The target is a putative GTP cyclohydrolase 1 type 2 from Chloroflexota.

Target sequence: MQNFTDVKLEIFVPQDHALTIRDELAKIGVGVIGNYDHCVALTQVTGYFRPTEGANPFEGKVGEISVVIEYKLEVNCKRELVNEALKTIRKFHPYEEPLINIFPLVNHLFEK

Starting antibody Fv, numbered sequentially along each chain: VH: QVQLQESGPGLVKPSETLSLTCTVSGFISEYQFFHWVRQAPGKGLEWLGVIDRDGDTNYNTPFTSRLTISVDTSKNQFSLKLSSVTAADTAVYYCARDTNLALAHWGQGTLVTVSS VL: EIVLTQSPDFQSVTPKEKVTITCRASQSVGSYLHWYQQKPDQSPKLLIKHAKKLESGIPSRFSGSGSGTDFTLTINSLEAEDAATYYCQQNYTIPLTFGQGTKLEIK

Modelled complex:
Amino acid sequence: MQNFTDVKLEIFVPQDHALTIRDELAKIGVGVIGNYDHCVALTQVTGYFRPTEGANPFEGKVGEISVVIEYKLEVNCKRELVNEALKTIRKFHPYEEPLINIFPLVNHLFEK
Amino acid sequence: QVQLQESGPGLVKPSETLSLTCTVSGFISEYQFFHWVRQAPGKGLEWLGVIDRDGDTNYNTPFTSRLTISVDTSKNQFSLKLSSVTAADTAVYYCARDTNLALAHWGQGTLVTVSS
Amino acid sequence: EIVLTQSPDFQSVTPKEKVTITCRASQSVGSYLHWYQQKPDQSPKLLIKHAKKLESGIPSRFSGSGSGTDFTLTINSLEAEDAATYYCQQNYTIPLTFGQGTKLEIK
């Protein structure tokens, strides 16, 4: 899929950092829908991961499966802002390797 | 493990330029930021500025006219130049790496004395 | 600029006692407040990141709490090697700022 102007970002983040990341993304114009800004959805999730050798984890211990409560933050983002958004998210995210998914949006094909 | 090492002259004459280099062992990602922090003898920590891999900088306000921070990614080095130094610039200078806004890795520091 | 004010500036402490150091920010920094230990003639060492998370390799007698403007570093049972100067630091907004430091000495 090559023809898109917007993406959905999906960011997995601890509760204490989710709203700060929303606010920092809003400062760069991410999360705007019409005349509304700061537009995000949060879903509470249970996250599983195992740090391996060389990790310096915010959560968990090397070699053990970790279970944490965190949030899935979903936000719409214009394609031209994605790289700045990723830099912003990683700056304010407490994890060494945050999970950030980028999905192209095709909403424009079905408007009107 | 990431290691940082400051290097440069320990003595600088007044009105001249203080020049330091920080060598970083290991990989430098686009999401890492490198800071210079100094500490005058017997005093607290003073933040000077920050640089990323792309060369984008921010400087503490008192230093904006005298400070230049630069990066050479091919050598895993970043540098500090502070012009027009006085005795007030005598301090231990540290480089530090921030990951996720915490300064987890610091160099050992290097004392720079400004004296005739 | 966000000013960080630590309390106390200095404390003389008996081993095994509980020590509490506070840091107050002039504006909210969320959870972007970190604590460092600096022993004489050494570089600062990160103890607590993001207000509450103990850095790997730091003894569990250290803990952090707080959010927004009021933060606390606690040493539950002081050891002799904990004699040092402690700094809070915010990295929420530029310029980065440090507290003025809290020096702990052993009685």

All structures here are predicted, and each verdict on binding is computed from them rather than measured.

## Step 1: VL 92

VL Y92, in CDR-L3, only grazes target T20 and F92. What does VL Y92R do? Predicted binding is stronger, and this variant becomes the current lead. The arginine rests against target T20 and forms a salt bridge with E24, which probably outweighs repulsion from nearby target K27.

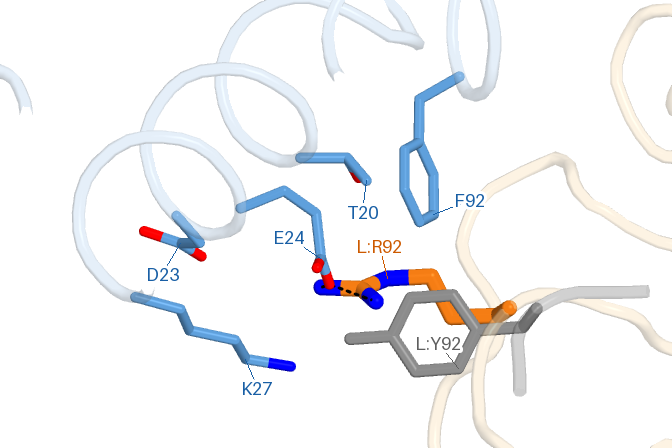
VL Y92R, with the old side chain gray, the new one orange, and target T20, E24, K27 and F92 blue. The close-ups each come from a single predicted structure, whose polar contacts are dashed; the text counts only contacts that most of the models share.

## Step 2: VH 100 and VL 53

In CDR-H3, VH N100 hydrogen-bonds to the target backbone at R90, H93 and Y95; in CDR-L2, VL K53 does so at target P57. How do VH N100E and VL K53V fare? The calculation strongly disfavors them. No reliable pose emerges, but neither new side chain can donate a hydrogen bond, which may be the trouble.

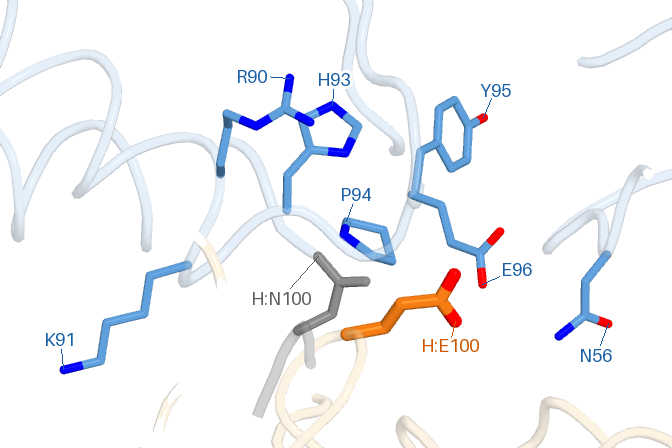
VH N100E laid onto the earlier pose, near target R90, H93 and Y95.

## Step 3: Two tryptophans

VH Y31, in CDR-H1, lies against target K87 and R90, and VH L101, in CDR-H3, against target K91 and F92. What if both grow, through VH Y31W and L101W? The variant is far less likely to bind, by the model. Its placement is uncertain, so crowding by either ring is only a guess.

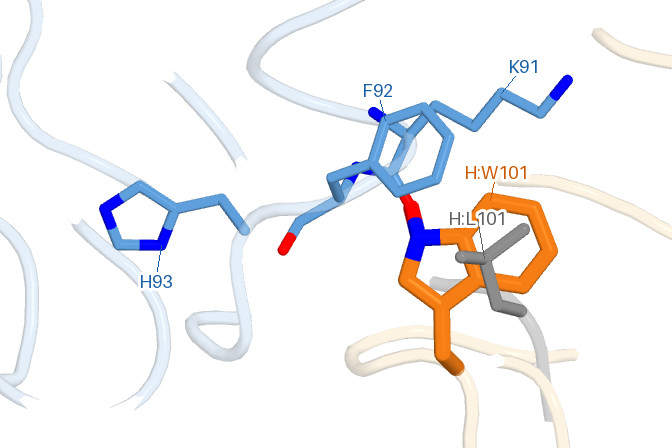
VH L101W beside target K91, F92 and H93.

## Step 4: Two shorter side chains

VH L101V shortens the leucine touching target K91 and F92, while VL K49T replaces a framework lysine that brushes target N56. What follows? The modelled interaction gets much weaker. There is no dependable structure to inspect, though valine may fall short of the surface leucine reaches.

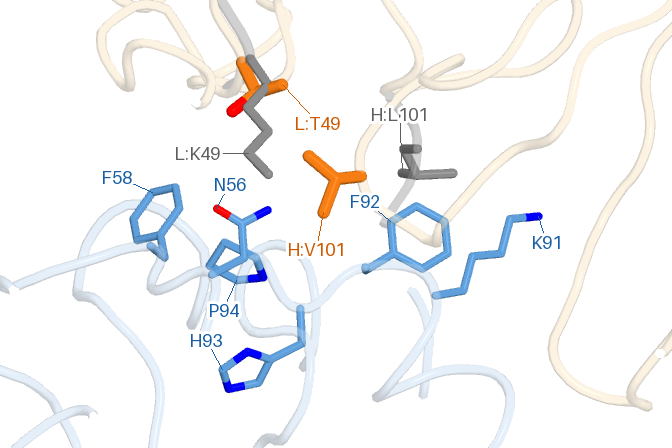
VH L101V and VL K49T laid onto the earlier pose, near target N56, K91 and F92.

## Step 5: VH 31 and 52

VH Y31W again replaces the tyrosine on target K87 and R90, now with VH D52F, which removes a CDR-H2 salt bridge to K87. Which way does this go? The pair is predicted to bind more tightly and is carried forward.

The pose shifts: VH W31 lies on target R90, VH F52 meets target K87 and K91, and VH D56 pairs with K87, perhaps compensating for the lost bridge. Since tryptophan is tolerated here, suspicion in step 3 falls on VH L101W.

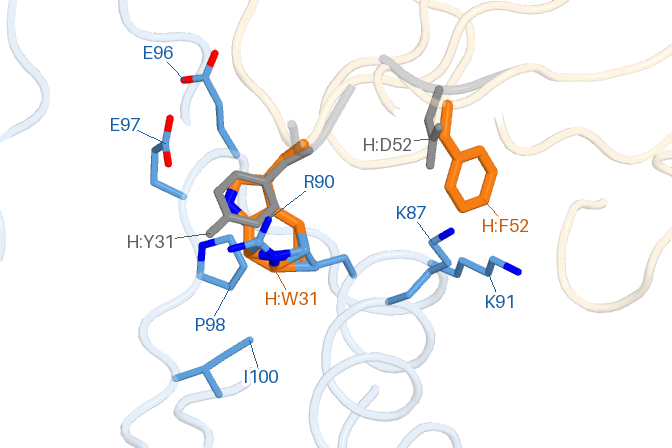
VH Y31W and D52F near target K87, R90 and K91, with the old binder laid onto the new pose.

## Step 6: Across the VH loops

VH F33 touches target R90 and K91, VH D54 pairs with target K87, and VH L101 covers target K91 through P94; VH Q32 has no steady partner. What comes of VH Q32L, F33H, D54T and L101I together? Predicted binding is far weaker. With no trustworthy pose, lost charge and altered packing are both plausible causes.

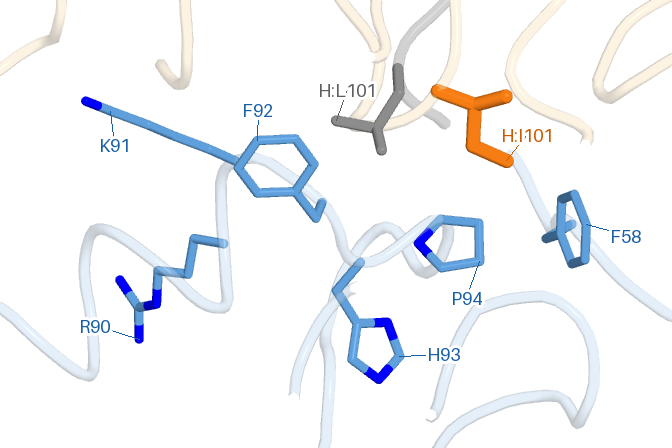
VH L101I laid onto the earlier pose, near target K91 through P94.

## Step 7: VL 32

VL Y32, in CDR-L1, sits against target H17, T20 and F92 and hydrogen-bonds to the F92 backbone. What does VL Y32N do on its own? It is predicted to bind much more weakly, and the model cannot settle on a pose. Asparagine can form hydrogen bonds too, but probably lacks the reach and broad ring face this site needs.

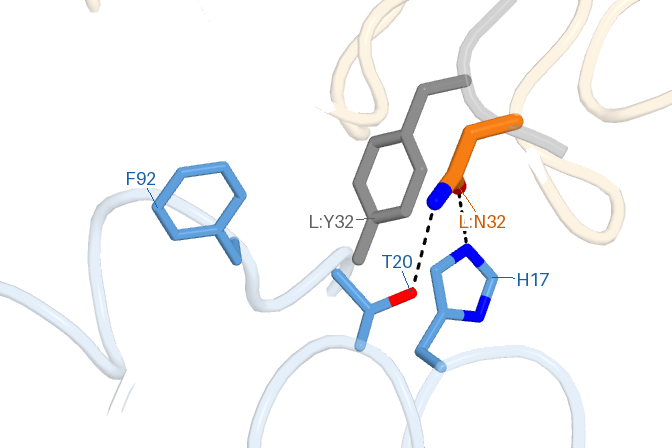
VL Y32N beside target H17, T20 and F92.

## Step 8: VL 32 in company

Now VL Y32N removes that ring alongside VH T99L, VL K49F and VL N91I. VH T99 touches target N56, while VL K49 and N91 skim target P57 and F92, respectively. How does the added hydrophobic surface play out? This combination is strongly disfavored by the calculation. No clear pose results, and the additions apparently cannot stand in for the tyrosine.

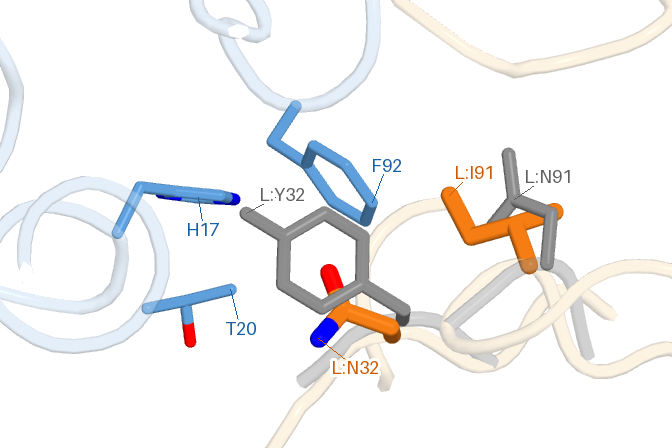
VL Y32N and N91I laid onto the earlier pose, near target H17, T20 and F92.

## Step 9: VH 52 and VL 96

VH F52D returns aspartate in place of the ring on target K87 and K91, and VL L96H alters a CDR-L3 residue with no lasting target contact. What is the effect? The modelled interaction gets stronger, and both changes enter the current lead.

VH D52 bridges to target K87 again, and VH D54 gains a bridge to target R90. Acids plausibly suit this basic helix, although VL H96, still without a steady contact, could contribute indirectly.

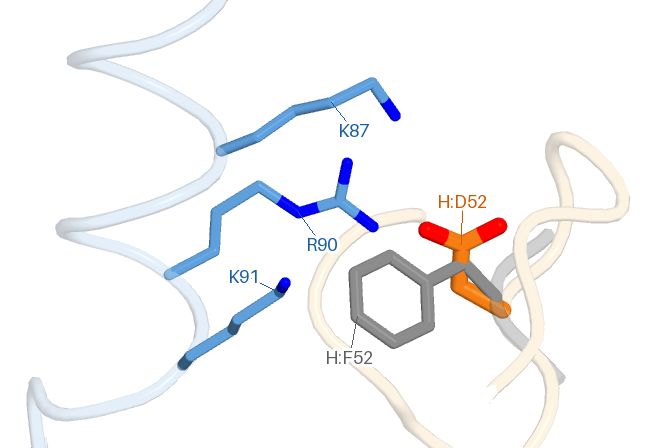
VH F52D beside target K87, R90 and K91.

## Step 10: VH 31 and 101

VH W31 now touches target R90, P98 and I100, and VH L101 target K91, F92 and H93. Where do VH W31F and L101Q take us? Predicted binding is weaker.

VH F31 keeps target R90 and P98 but trades I100 for E97. VH Q101 still meets target K91 and F92 and bonds to the R90 backbone, while CDR-H3 loses contacts with target N56. A smaller ring or a polar group in a hydrophobic spot could be responsible.

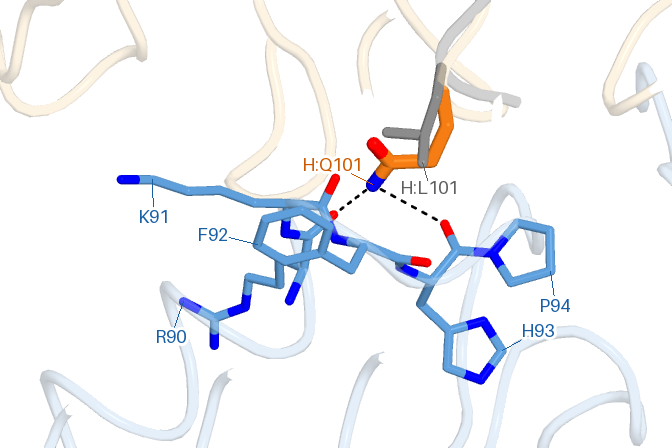
VH L101Q beside target R90, K91 and F92.

## Step 11: Four loops at once

VH E30 bonds to target R90 through its own backbone, VL N91 grazes target F92, and VH R53 and VL T93 make no steady contact. What happens with VH E30P and R53L plus VL N91E and T93S? By the model, the variant is far less likely to bind. The contacts are essentially unchanged and do not explain why.

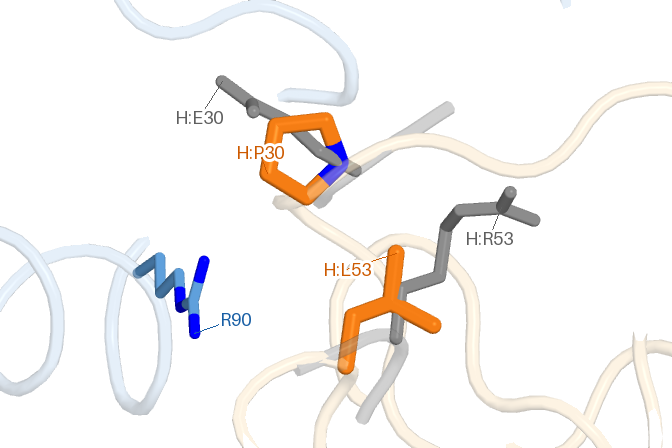
VH E30P and R53L, with target R90.

## Step 12: VH 31 and 99

VH W31Y trims the ring on target R90, P98 and I100, and VH T99P puts proline where threonine meets target N56. How does the calculation respond? It disfavors the pair. VH P99 still meets N56, but VH Y31 keeps only R90, and VH D54 loses its bridge to that arginine. Such losses may outweigh new hydrogen bonds to target N56 and P57.

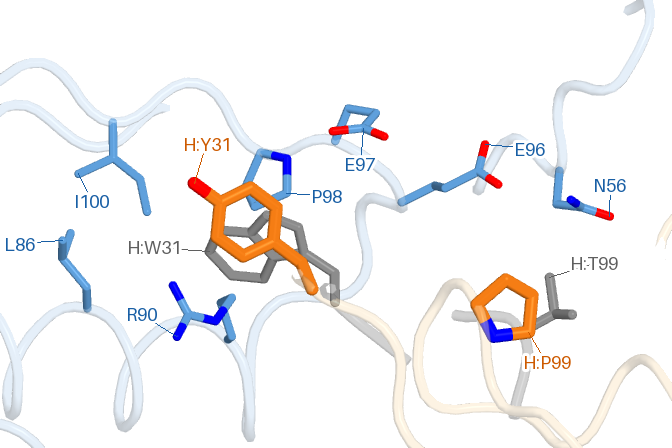
VH W31Y and T99P near target N56, R90, P98 and I100.

## Step 13: Charges and methionines

VH D54 bridges to target K87 and R90, VH N58 brushes target K91, and VH L101 covers target K91 through H93. VL H50, in CDR-L2, bonds to target H17 and touches F58 and P94. What of VH D54Q, N58D and L101M with VL H50M? The modelled interaction gets far weaker.

VH M101 keeps its packing and VH D58 pairs with target K91, but the salt bridges from VH 52 and 54 vanish, as does the hydrogen bond from VL 50. Those polar losses are the likeliest cause.

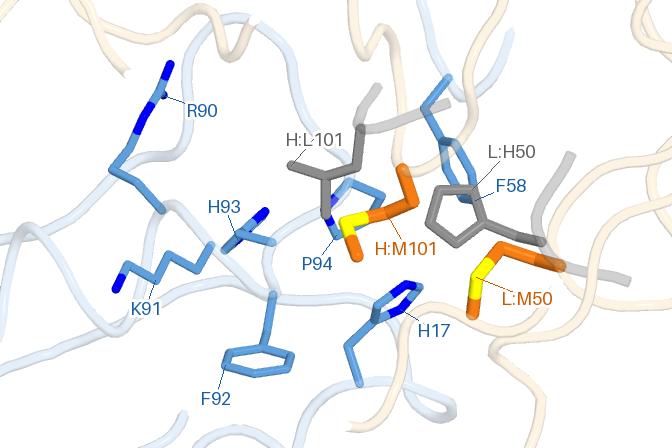
VH L101M and VL H50M near target H17, F58, F92 and P94.

## Step 14: VL 30 and 91

VL G30, in CDR-L1, has no regular target partner, and VL N91 only skims target F92. What do VL G30D and N91S bring? The variant is predicted to bind more weakly. VL D30 bonds to target T20 and VL S91 has no steady contact. The pose also shifts, taking VH F33 and D54 off target R90, which may cost more than the new contacts return.

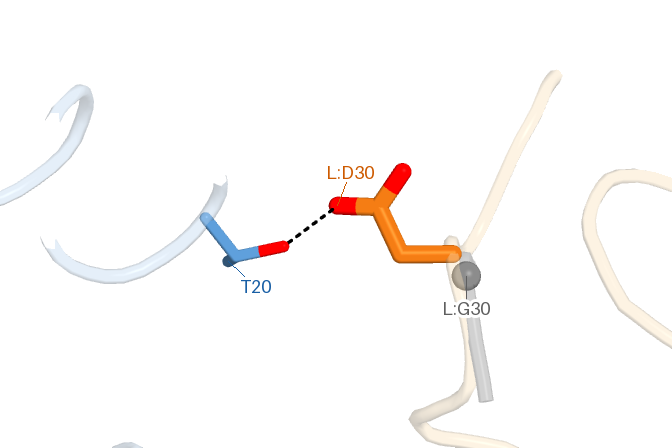
VL G30D beside target T20.

## Step 15: VH 31 and 99 in company

VH W31Y and T99P again alter the contacts with target R90, P98, I100 and N56. Joining them are VH N58D and VL S31A, at residues that graze target K91 and D16, respectively. How do the four fare? They are favored by the calculation, and all join the current lead.

VH Y31 rests on target R90 and VH P99 on target N56, while VL K49 and K53 gain contacts along target P57 to E59. Comparison with step 12 points to VH D58, VL A31 or both, yet each touches the target only lightly, leaving the mechanism unclear.

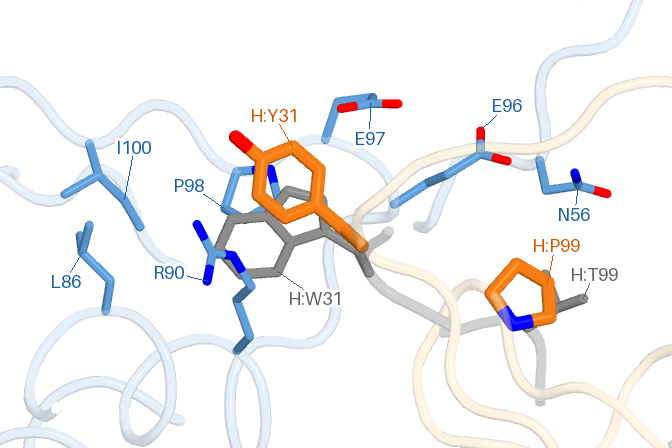
VH W31Y and T99P near target N56, R90 and P98.

## Step 16: VH 100 and VL 32

VH N100 now bonds to the target backbone at N56 and P94, and VL Y32 still lies on target H17, T20 and F92. What results from VH N100G with VL Y32M? Predicted binding is much weaker, with no reliable placement. Both changes remove hydrogen-bonding groups, and either might be enough to explain it.

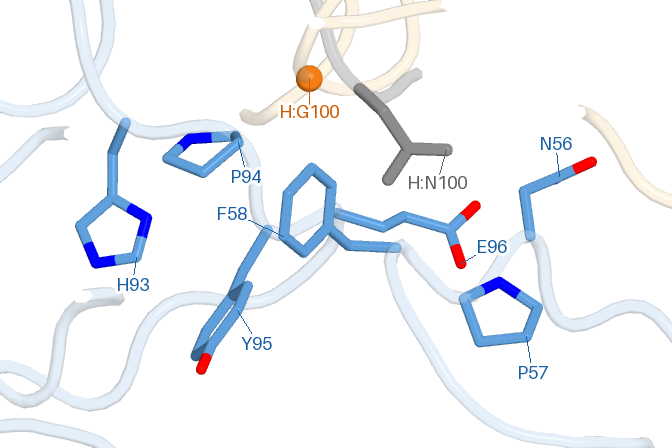
VH N100G laid onto the earlier pose, near target N56, F58 and P94.

## Step 17: Arginine and tyrosine

VH Y31 touches target R90, and VH L101 spans target K91 through P94. What about VH Y31R and L101Y? The calculation strongly disfavors them. VH R31 finds a salt bridge with target E97, but VH Y101 retains only target K91, and its loop neighbours lose contacts with target N56. The larger ring may be displacing CDR-H3.

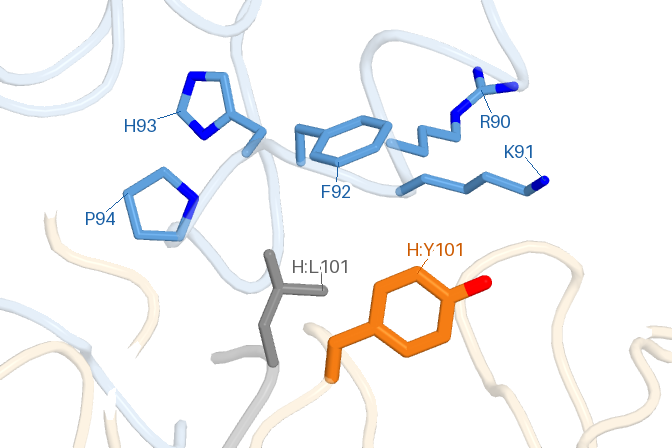
VH L101Y beside target K91, F92, H93 and P94.

## What the predictions favor

The best of the series comes from step 15 and is predicted to bind far more tightly than the start. It carries VH N58D and T99P with VL S31A, Y92R and L96H.

Its sequence: VH: QVQLQESGPGLVKPSETLSLTCTVSGFISEYQFFHWVRQAPGKGLEWLGVIDRDGDTDYNTPFTSRLTISVDTSKNQFSLKLSSVTAADTAVYYCARDPNLALAHWGQGTLVTVSS VL: EIVLTQSPDFQSVTPKEKVTITCRASQSVGAYLHWYQQKPDQSPKLLIKHAKKLESGIPSRFSGSGSGTDFTLTINSLEAEDAATYYCQQNRTIPHTFGQGTKLEIK

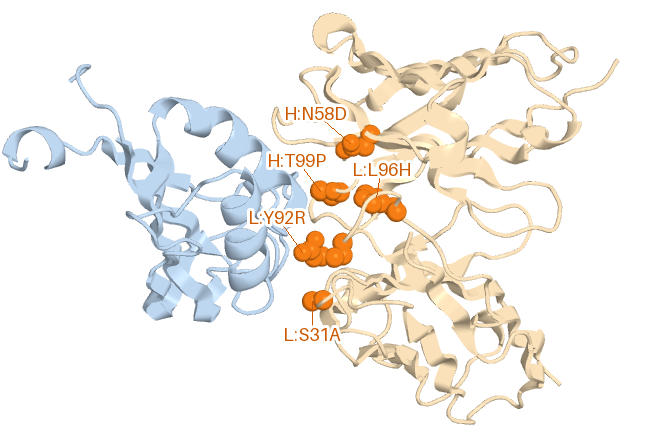
The final complex, with the target pale blue, the binder pale orange and side chains that differ from the start as orange spheres.

At the centre, the predictions favor tyrosine at VL 32, against target H17, T20 and F92; leucine at VH 101, across target K91 through P94; and a hydrogen-bonding asparagine at VH 100, facing the target backbone. Only the tyrosine is tested alone, but every variant replacing any of the three is disfavored.

Around that centre, they favor complementary charge: aspartates at VH 52, 54 and 56 toward target K87, and arginine at VL 92 toward target E24. The best design also keeps aromatic rings at VH 31 and 33 on target R90, histidine at VL 50 for target H17, and lysines at VL 49, 52 and 53 along the target loops bearing D16 and F58.

The predictions argue against resizing the central side chains or stripping their hydrogen bonds, and a new salt bridge elsewhere need not repay that loss. They also favor judging changes in combination, since the same pair can lower predicted binding in one setting and belong to the best design in another.